# Tuning a minibinder against a tRNA ligase phosphodiesterase domain

The target, a tRNA ligase phosphodiesterase domain-containing protein from Alteromonas: MAYSCYLVKPEQIKRIASPVHCNHFMHHITVDFGIPNNSPLPSNPNNVQVIGVASDDKAQALVVSVDGKKERSNGQVFHITVSTADNVKPVYSNRLLESGYTPINPINIDVEPSFVNW

The starting binder, 69 residues long: MSREERYREMKRLVREFIAEIFKREGAELLDVERLPNGRFLVRYRRNGRREALFLVLPSKDRIKFEPFP

The binder's third strand pairs, through A52, with the backbone of target F115 and N117. Its P36 and N37 sit against target H24, while its tail reaches target F25, H27 and F33. E33 and R43 form salt bridges with target K9 and E112, respectively.

Every structure and outcome here is computed, and none has been confirmed by experiment. Residues belong to the binder unless labelled as the target's.

## 1. F68→R

What would you expect from F68→R in the binder's tail?

Result: Expect roughly unchanged binding. F68 rests against target F25 and H27, and its backbone hydrogen-bonds to target H28. Arginine trades these for contact with target F33, suggesting that the tail can settle in more than one way. The starting design stays.

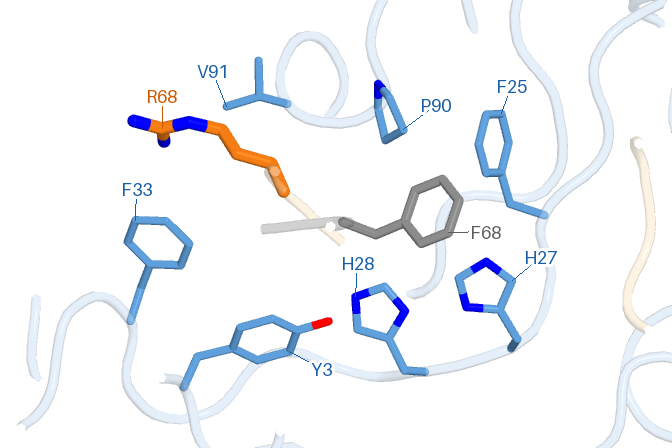
F68→R, with the old side chain gray, the new one orange, and target residues including F25, H27 and F33 blue. These views use one predicted model apiece and draw its polar contacts as dashes; the text follows the consensus of the predictions, so the two can differ.

## 2. N37→D + E51→R + A52→G + F68→L

With N37→D + E51→R + A52→G + F68→L, would the modelled binder hold on more firmly?

Result: No, less firmly in the prediction, and with no reliable placement. Glycine may loosen the strand paired with target F115 and N117, while E51→R reverses a charge beside it. No mutation can be singled out, and the set is dropped.

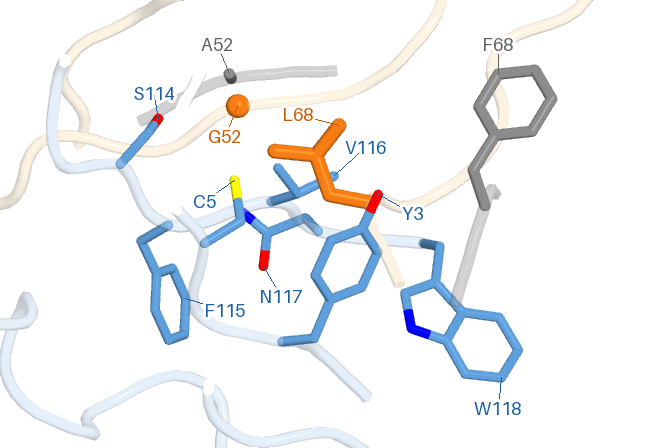
F68→L and A52→G overlaid on the earlier pose, near target Y3, F115 and N117.

## 3. E25→R

Does E25→R reduce the binder's predicted hold?

Result: No, the predicted hold becomes firmer. Neither side chain at this helix position keeps a steady target contact, so direct contacts do not explain the gain, although R49 adds a hydrogen bond to the backbone of target N38. R25 is carried forward.

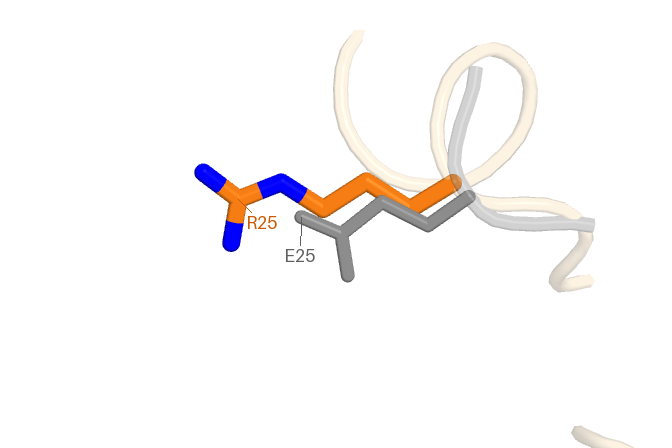
E25→R, with no target residue close enough to be drawn.

## 4. P69→Q

Would P69→Q give you a better binder than the best design so far?

Result: No, a worse one is predicted. The terminal proline lies against target Y3 and F33. Glutamine keeps target F33 and reaches target V91, but leaves target Y3. Giving up that ring contact with too little in return may be the cost. P69 stays.

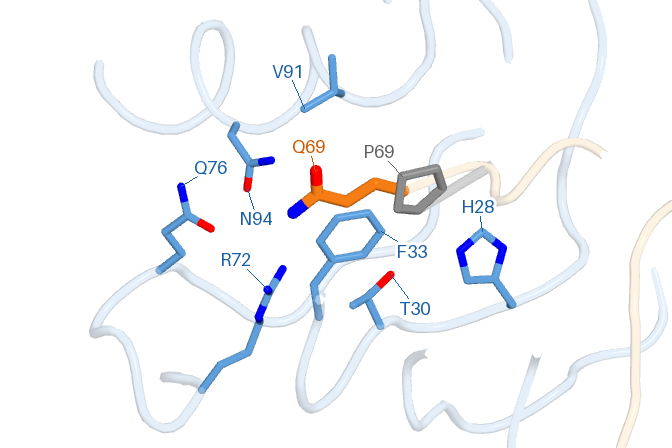
P69→Q beside target F33, R72 and V91.

## 5. F22→L + Y44→K + A52→S + F68→Y

What should happen with F22→L + Y44→K + A52→S + F68→Y?

Result: Expect stronger binding, probably. Y44 only grazes target N117, whereas the flexible lysine hydrogen-bonds to its backbone. S52 preserves the strand pairing and adds a hydrogen bond to target S114, a natural partner for a small hydroxyl. Y68 keeps phenylalanine's contacts, adding packing against target P90 and a backbone hydrogen bond to target Y3.

Position 22 has no lasting target contact. Elsewhere, F65 meets target W118, while E51 and L53 lose contacts with target N117. The mutations go forward together, their contributions unresolved.

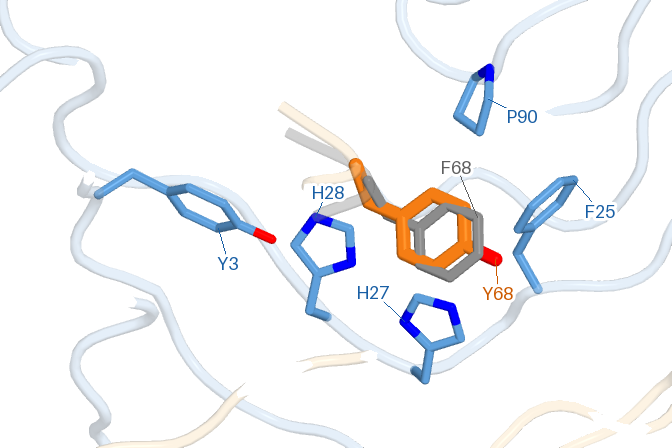
F68→Y among target Y3, F25, H27, H28 and P90.

## 6. F65→I

If the binder carried F65→I, would its computed grip be firmer?

Result: No, the computed grip is about the same. Both side chains lean on target W118, so an aliphatic group seems to serve as well as a ring. In the tail, P69 gains target H28 while Y68 loses contacts with target Y3, F25 and H27. The mutation is not kept.

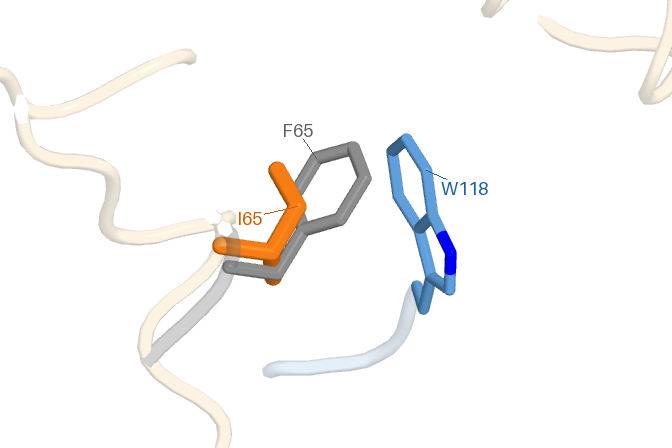
F65→I next to target W118.

## 7. S52→A + L53→V

Does S52→A + L53→V weaken the modelled hold?

Result: No, the modelled hold strengthens. Alanine gives up the hydrogen bond to target S114 but keeps the backbone pairing. L53 only brushes target V116 and N117, whereas valine, whose branched shape suits strands, packs against target W118. E51 also regains its hydrogen bond to target N117. These gains may outweigh the lost hydroxyl, and both mutations are kept.

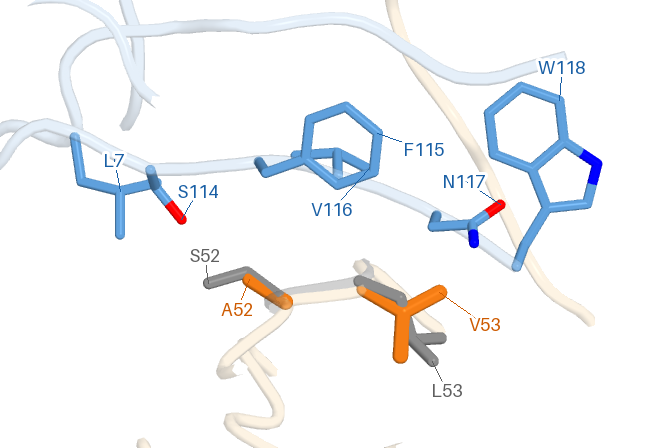
S52→A and L53→V along target S114, F115, V116, N117 and W118.

## 8. E51→S + A52→Y + P67→F + Y68→N

Would ordering E51→S + A52→Y + P67→F + Y68→N get you a better binder?

Result: No, the prediction is far worse. S51 still contacts target F115 and N117, and F67 spreads over target residues including Y3 and F33. The bulky Y52 reaches target L7 and E112, perhaps displacing R43, whose salt bridge to target E112 disappears. N68 loses the packing against target F25 and H27. New contacts evidently need not improve a design, and this one is dropped.

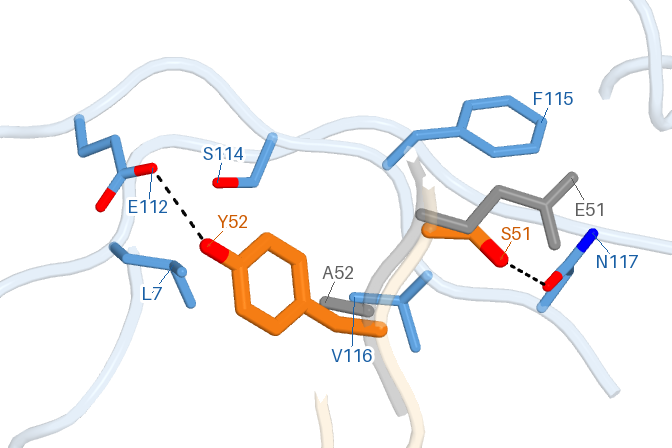
A52→Y and E51→S near target L7, E112, F115 and N117.

## 9. E33→Y + R39→D + R49→V + E51→D

What would you predict for E33→Y + R39→D + R49→V + E51→D?

Result: Expect far weaker binding, with no dependable pose. In the best design so far, E33 pairs with target K9, R39 bonds to the backbone of target H24, and R49 to that of target N38 and S39. Tyrosine cannot form the salt bridge, and the shorter replacements, including D51 near target N117, may not reach their partners. None is kept.

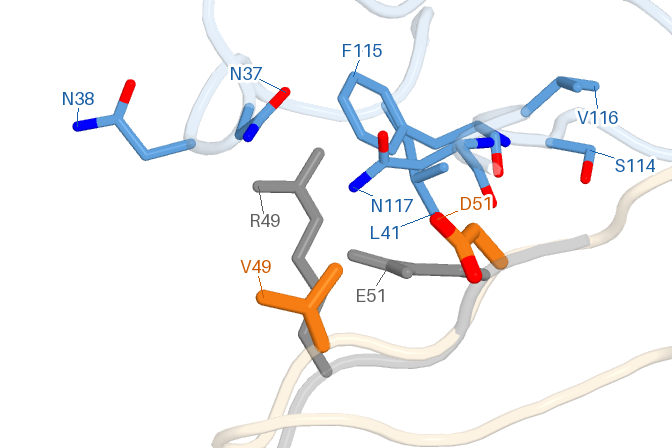
R49→V and E51→D laid onto the earlier pose, near target N38, F115 and N117.

## 10. I18→M + R39→Q + A52→S + F65→I

Given I18→M + R39→Q + A52→S + F65→I, would the binder be expected to hold more firmly?

Result: Yes, a firmer hold is expected. Q39 keeps arginine's contacts with target H24 and F25, and its amide adds a hydrogen bond to target H27. S52 restores the bond to target S114, I65 stays on target W118, and position 18 has no steady contact. The added hydrogen bonds may offset packing lost by R49, E51 and V53. The whole set is carried forward.

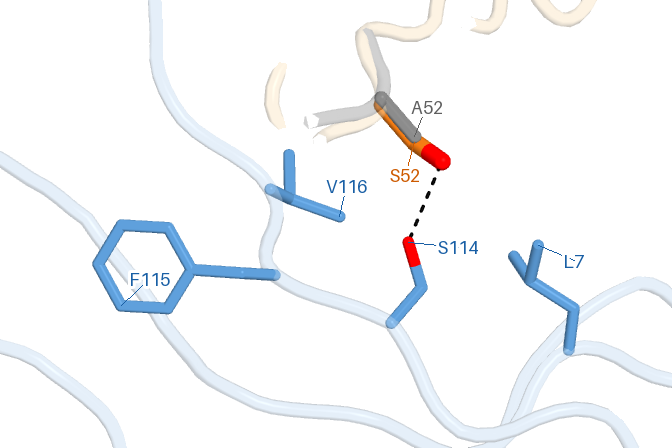
A52→S beside target L7, S114, F115 and V116.

## 11. Q39→Y + K44→L + R49→V

Is the computed hold reduced by Q39→Y + K44→L + R49→V?

Result: Yes, the computed hold is greatly reduced, and the binder's position becomes uncertain. Each original side chain hydrogen-bonds to the target's backbone: Q39 at target H24, K44 at target N117, and R49 at target N38 and S39. Leucine and valine side chains cannot do this, and tyrosine may fit poorly. The set is discarded.

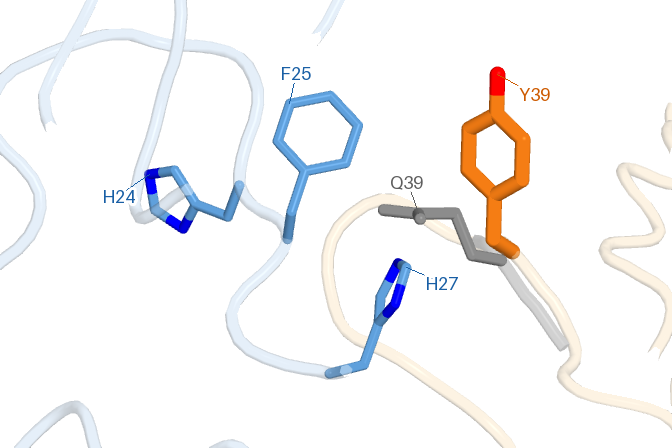
Q39→Y superimposed on the earlier pose, beside target H24, F25 and H27.

## 12. R34→I + N37→Q + G38→R + P69→H

Would R34→I + N37→Q + G38→R + P69→H improve on the best design so far?

Result: No, an equivalent binder is predicted. Q37 retains an amide and the bond to target H24, also reaching target C22 and N23. Positions 34 and 38 make no steady contact. H69 keeps target F33, but the tail loses contacts with target Y3, while the helix gains some with target W118. Gains and losses may cancel, and nothing is adopted.

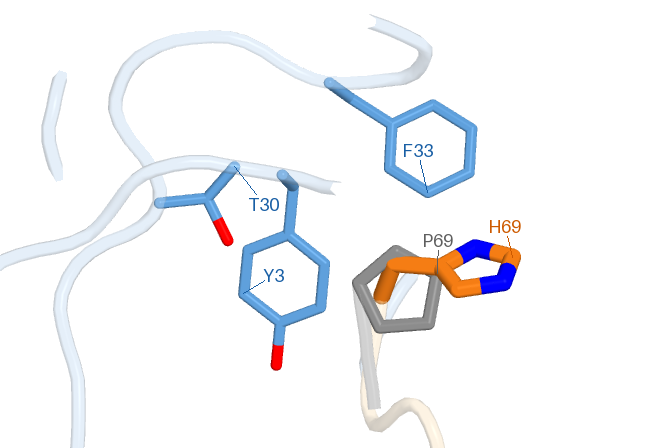
P69→H near target Y3, T30 and F33.

## 13. R25→K + N37→W + L41→F + R50→K

What do you expect from R25→K + N37→W + L41→F + R50→K?

Result: Expect much weaker binding, with no trustworthy placement. The lysines conserve charge at positions with little or no target contact. Crowding therefore seems the likelier cause, since larger rings replace N37 against target H24 and L41 against target L7, but neither is tested alone. The design is set aside.

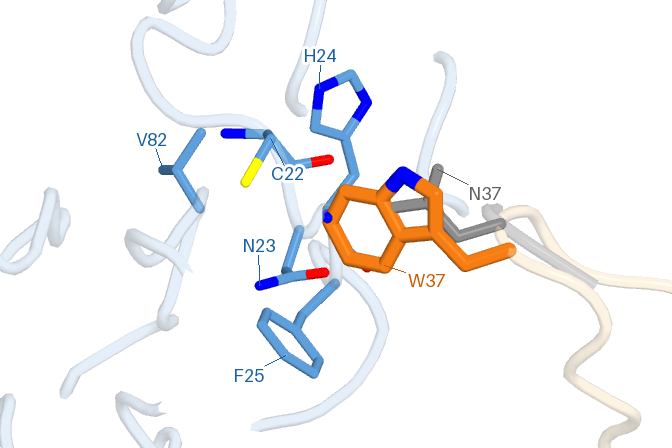
N37→W placed on the earlier pose, near target C22, N23 and H24.

## 14. N37→G + Q39→M + K44→Y + Y68→N

With N37→G + Q39→M + K44→Y + Y68→N, would the predicted grip tighten?

Result: No, the predicted grip is far looser. G37 and M39 lose the hydrogen bonds that the amides make to target H24, and M39 only skims target H27. Y44 still bonds to target N117, though no longer to its backbone. N68 loses target Y3, F25 and P90. Thinner contact along the target's histidine-rich loop plausibly explains the drop, and none of these is kept.

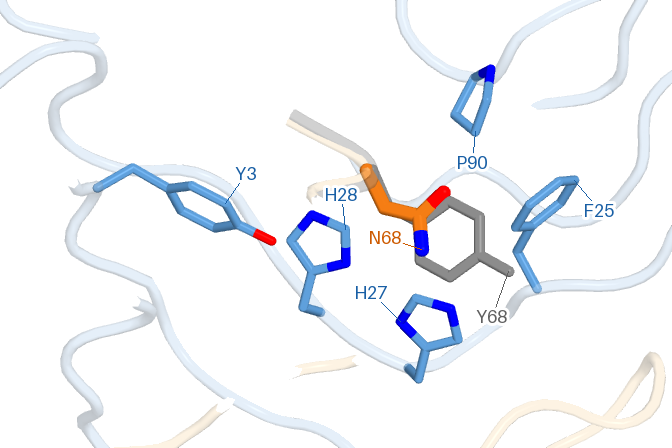
Y68→N with target Y3, F25, H27, H28 and P90.

## 15. R49→Q + E51→N + V53→S + P69→I

Does R49→Q + E51→N + V53→S + P69→I loosen the modelled hold?

Result: Yes, the modelled hold falls sharply, and no clear pose emerges. R49 and E51 both lie against target F115 while hydrogen-bonding nearby, which shorter, neutral amides may not manage. Serine also favors strands less than valine, and isoleucine replaces the proline on target Y3 and F33. The causes cannot be separated, and the set is dropped.

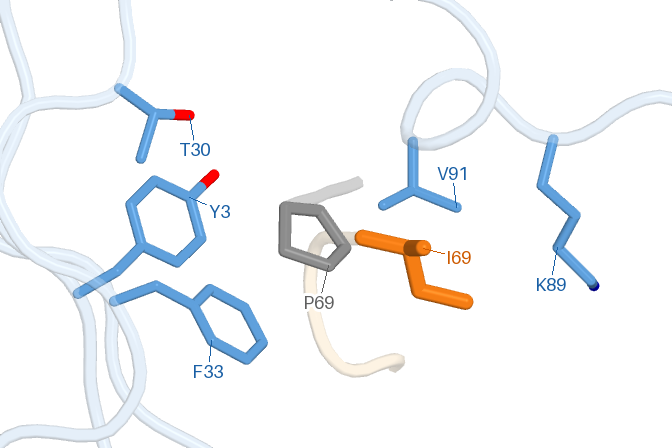
P69→I overlaid on the earlier pose, near target Y3, F33 and V91.

## 16. L13→I + P67→R + P69→Q

Would ordering L13→I + P67→R + P69→Q give you a better binder?

Result: Yes, a better one is predicted, and the mutations are kept. R67 leaves proline's place on target W118 to lie along target Y3 and F33. Q69 touches target F33 and V91 and makes a backbone hydrogen bond to target R72. Position 13 has no steady contact, but M18, I21 and R25 now engage target W118. L35, F54 and Y68 each give up a contact.

P69→Q alone fares worse in design 4. Here R67 may compensate by covering target Y3, although the rest of the binder has changed too.

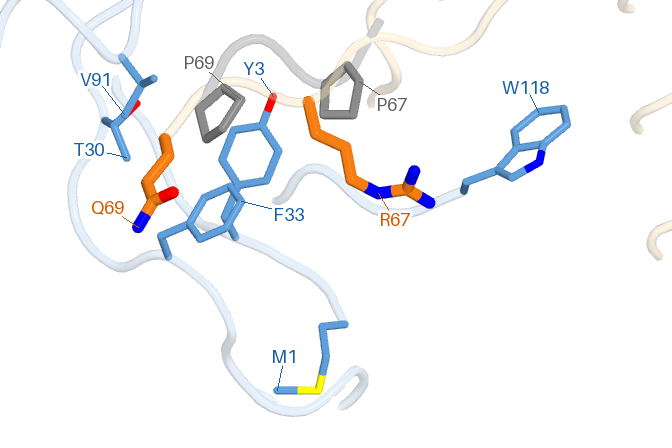
P69→Q and P67→R among target Y3, F33, V91 and W118.

## What this target wants

Design 16 is the overall best, predicted to bind far better than the start: MSREERYREMKRIVREFMAEILKRRGAELLDVERLPNGQFLVRKRRNGRRESVFLVLPSKDRIKIERYQ

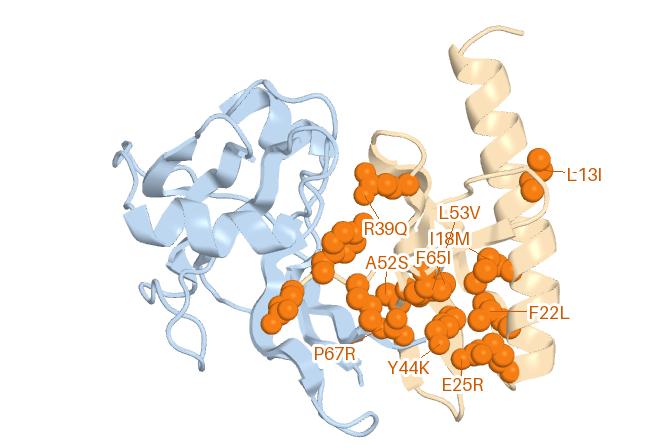
The final complex, with the target pale blue, the binder pale orange, and side chains that differ from the start as orange spheres.

The predictions favor a strand paired with target F115 and N117, with a small serine or alanine at position 52. Around it, they favor long polar side chains: K44 and E51 for target N117, and R49 for the backbone of target N38 and S39. At target H24 and H27, they favor hydrogen-bonding amides at positions 37 and 39. The best design also retains the salt bridges of E33 and R43.

Nonpolar side chains supply much of the modelled packing, with M18, I21, V53 and I65 around target W118, and L41 and F54 on target L7. The favored tail combines Y68 against target F25, H27 and P90 with R67 and Q69 covering target Y3 and F33.

The predictions disfavor sets that shorten R49, put bulky rings at positions 37, 39, 41 or 52, or place asparagine at 68. These warnings all come from combined mutations, so each marks a likely risk rather than an isolated cause.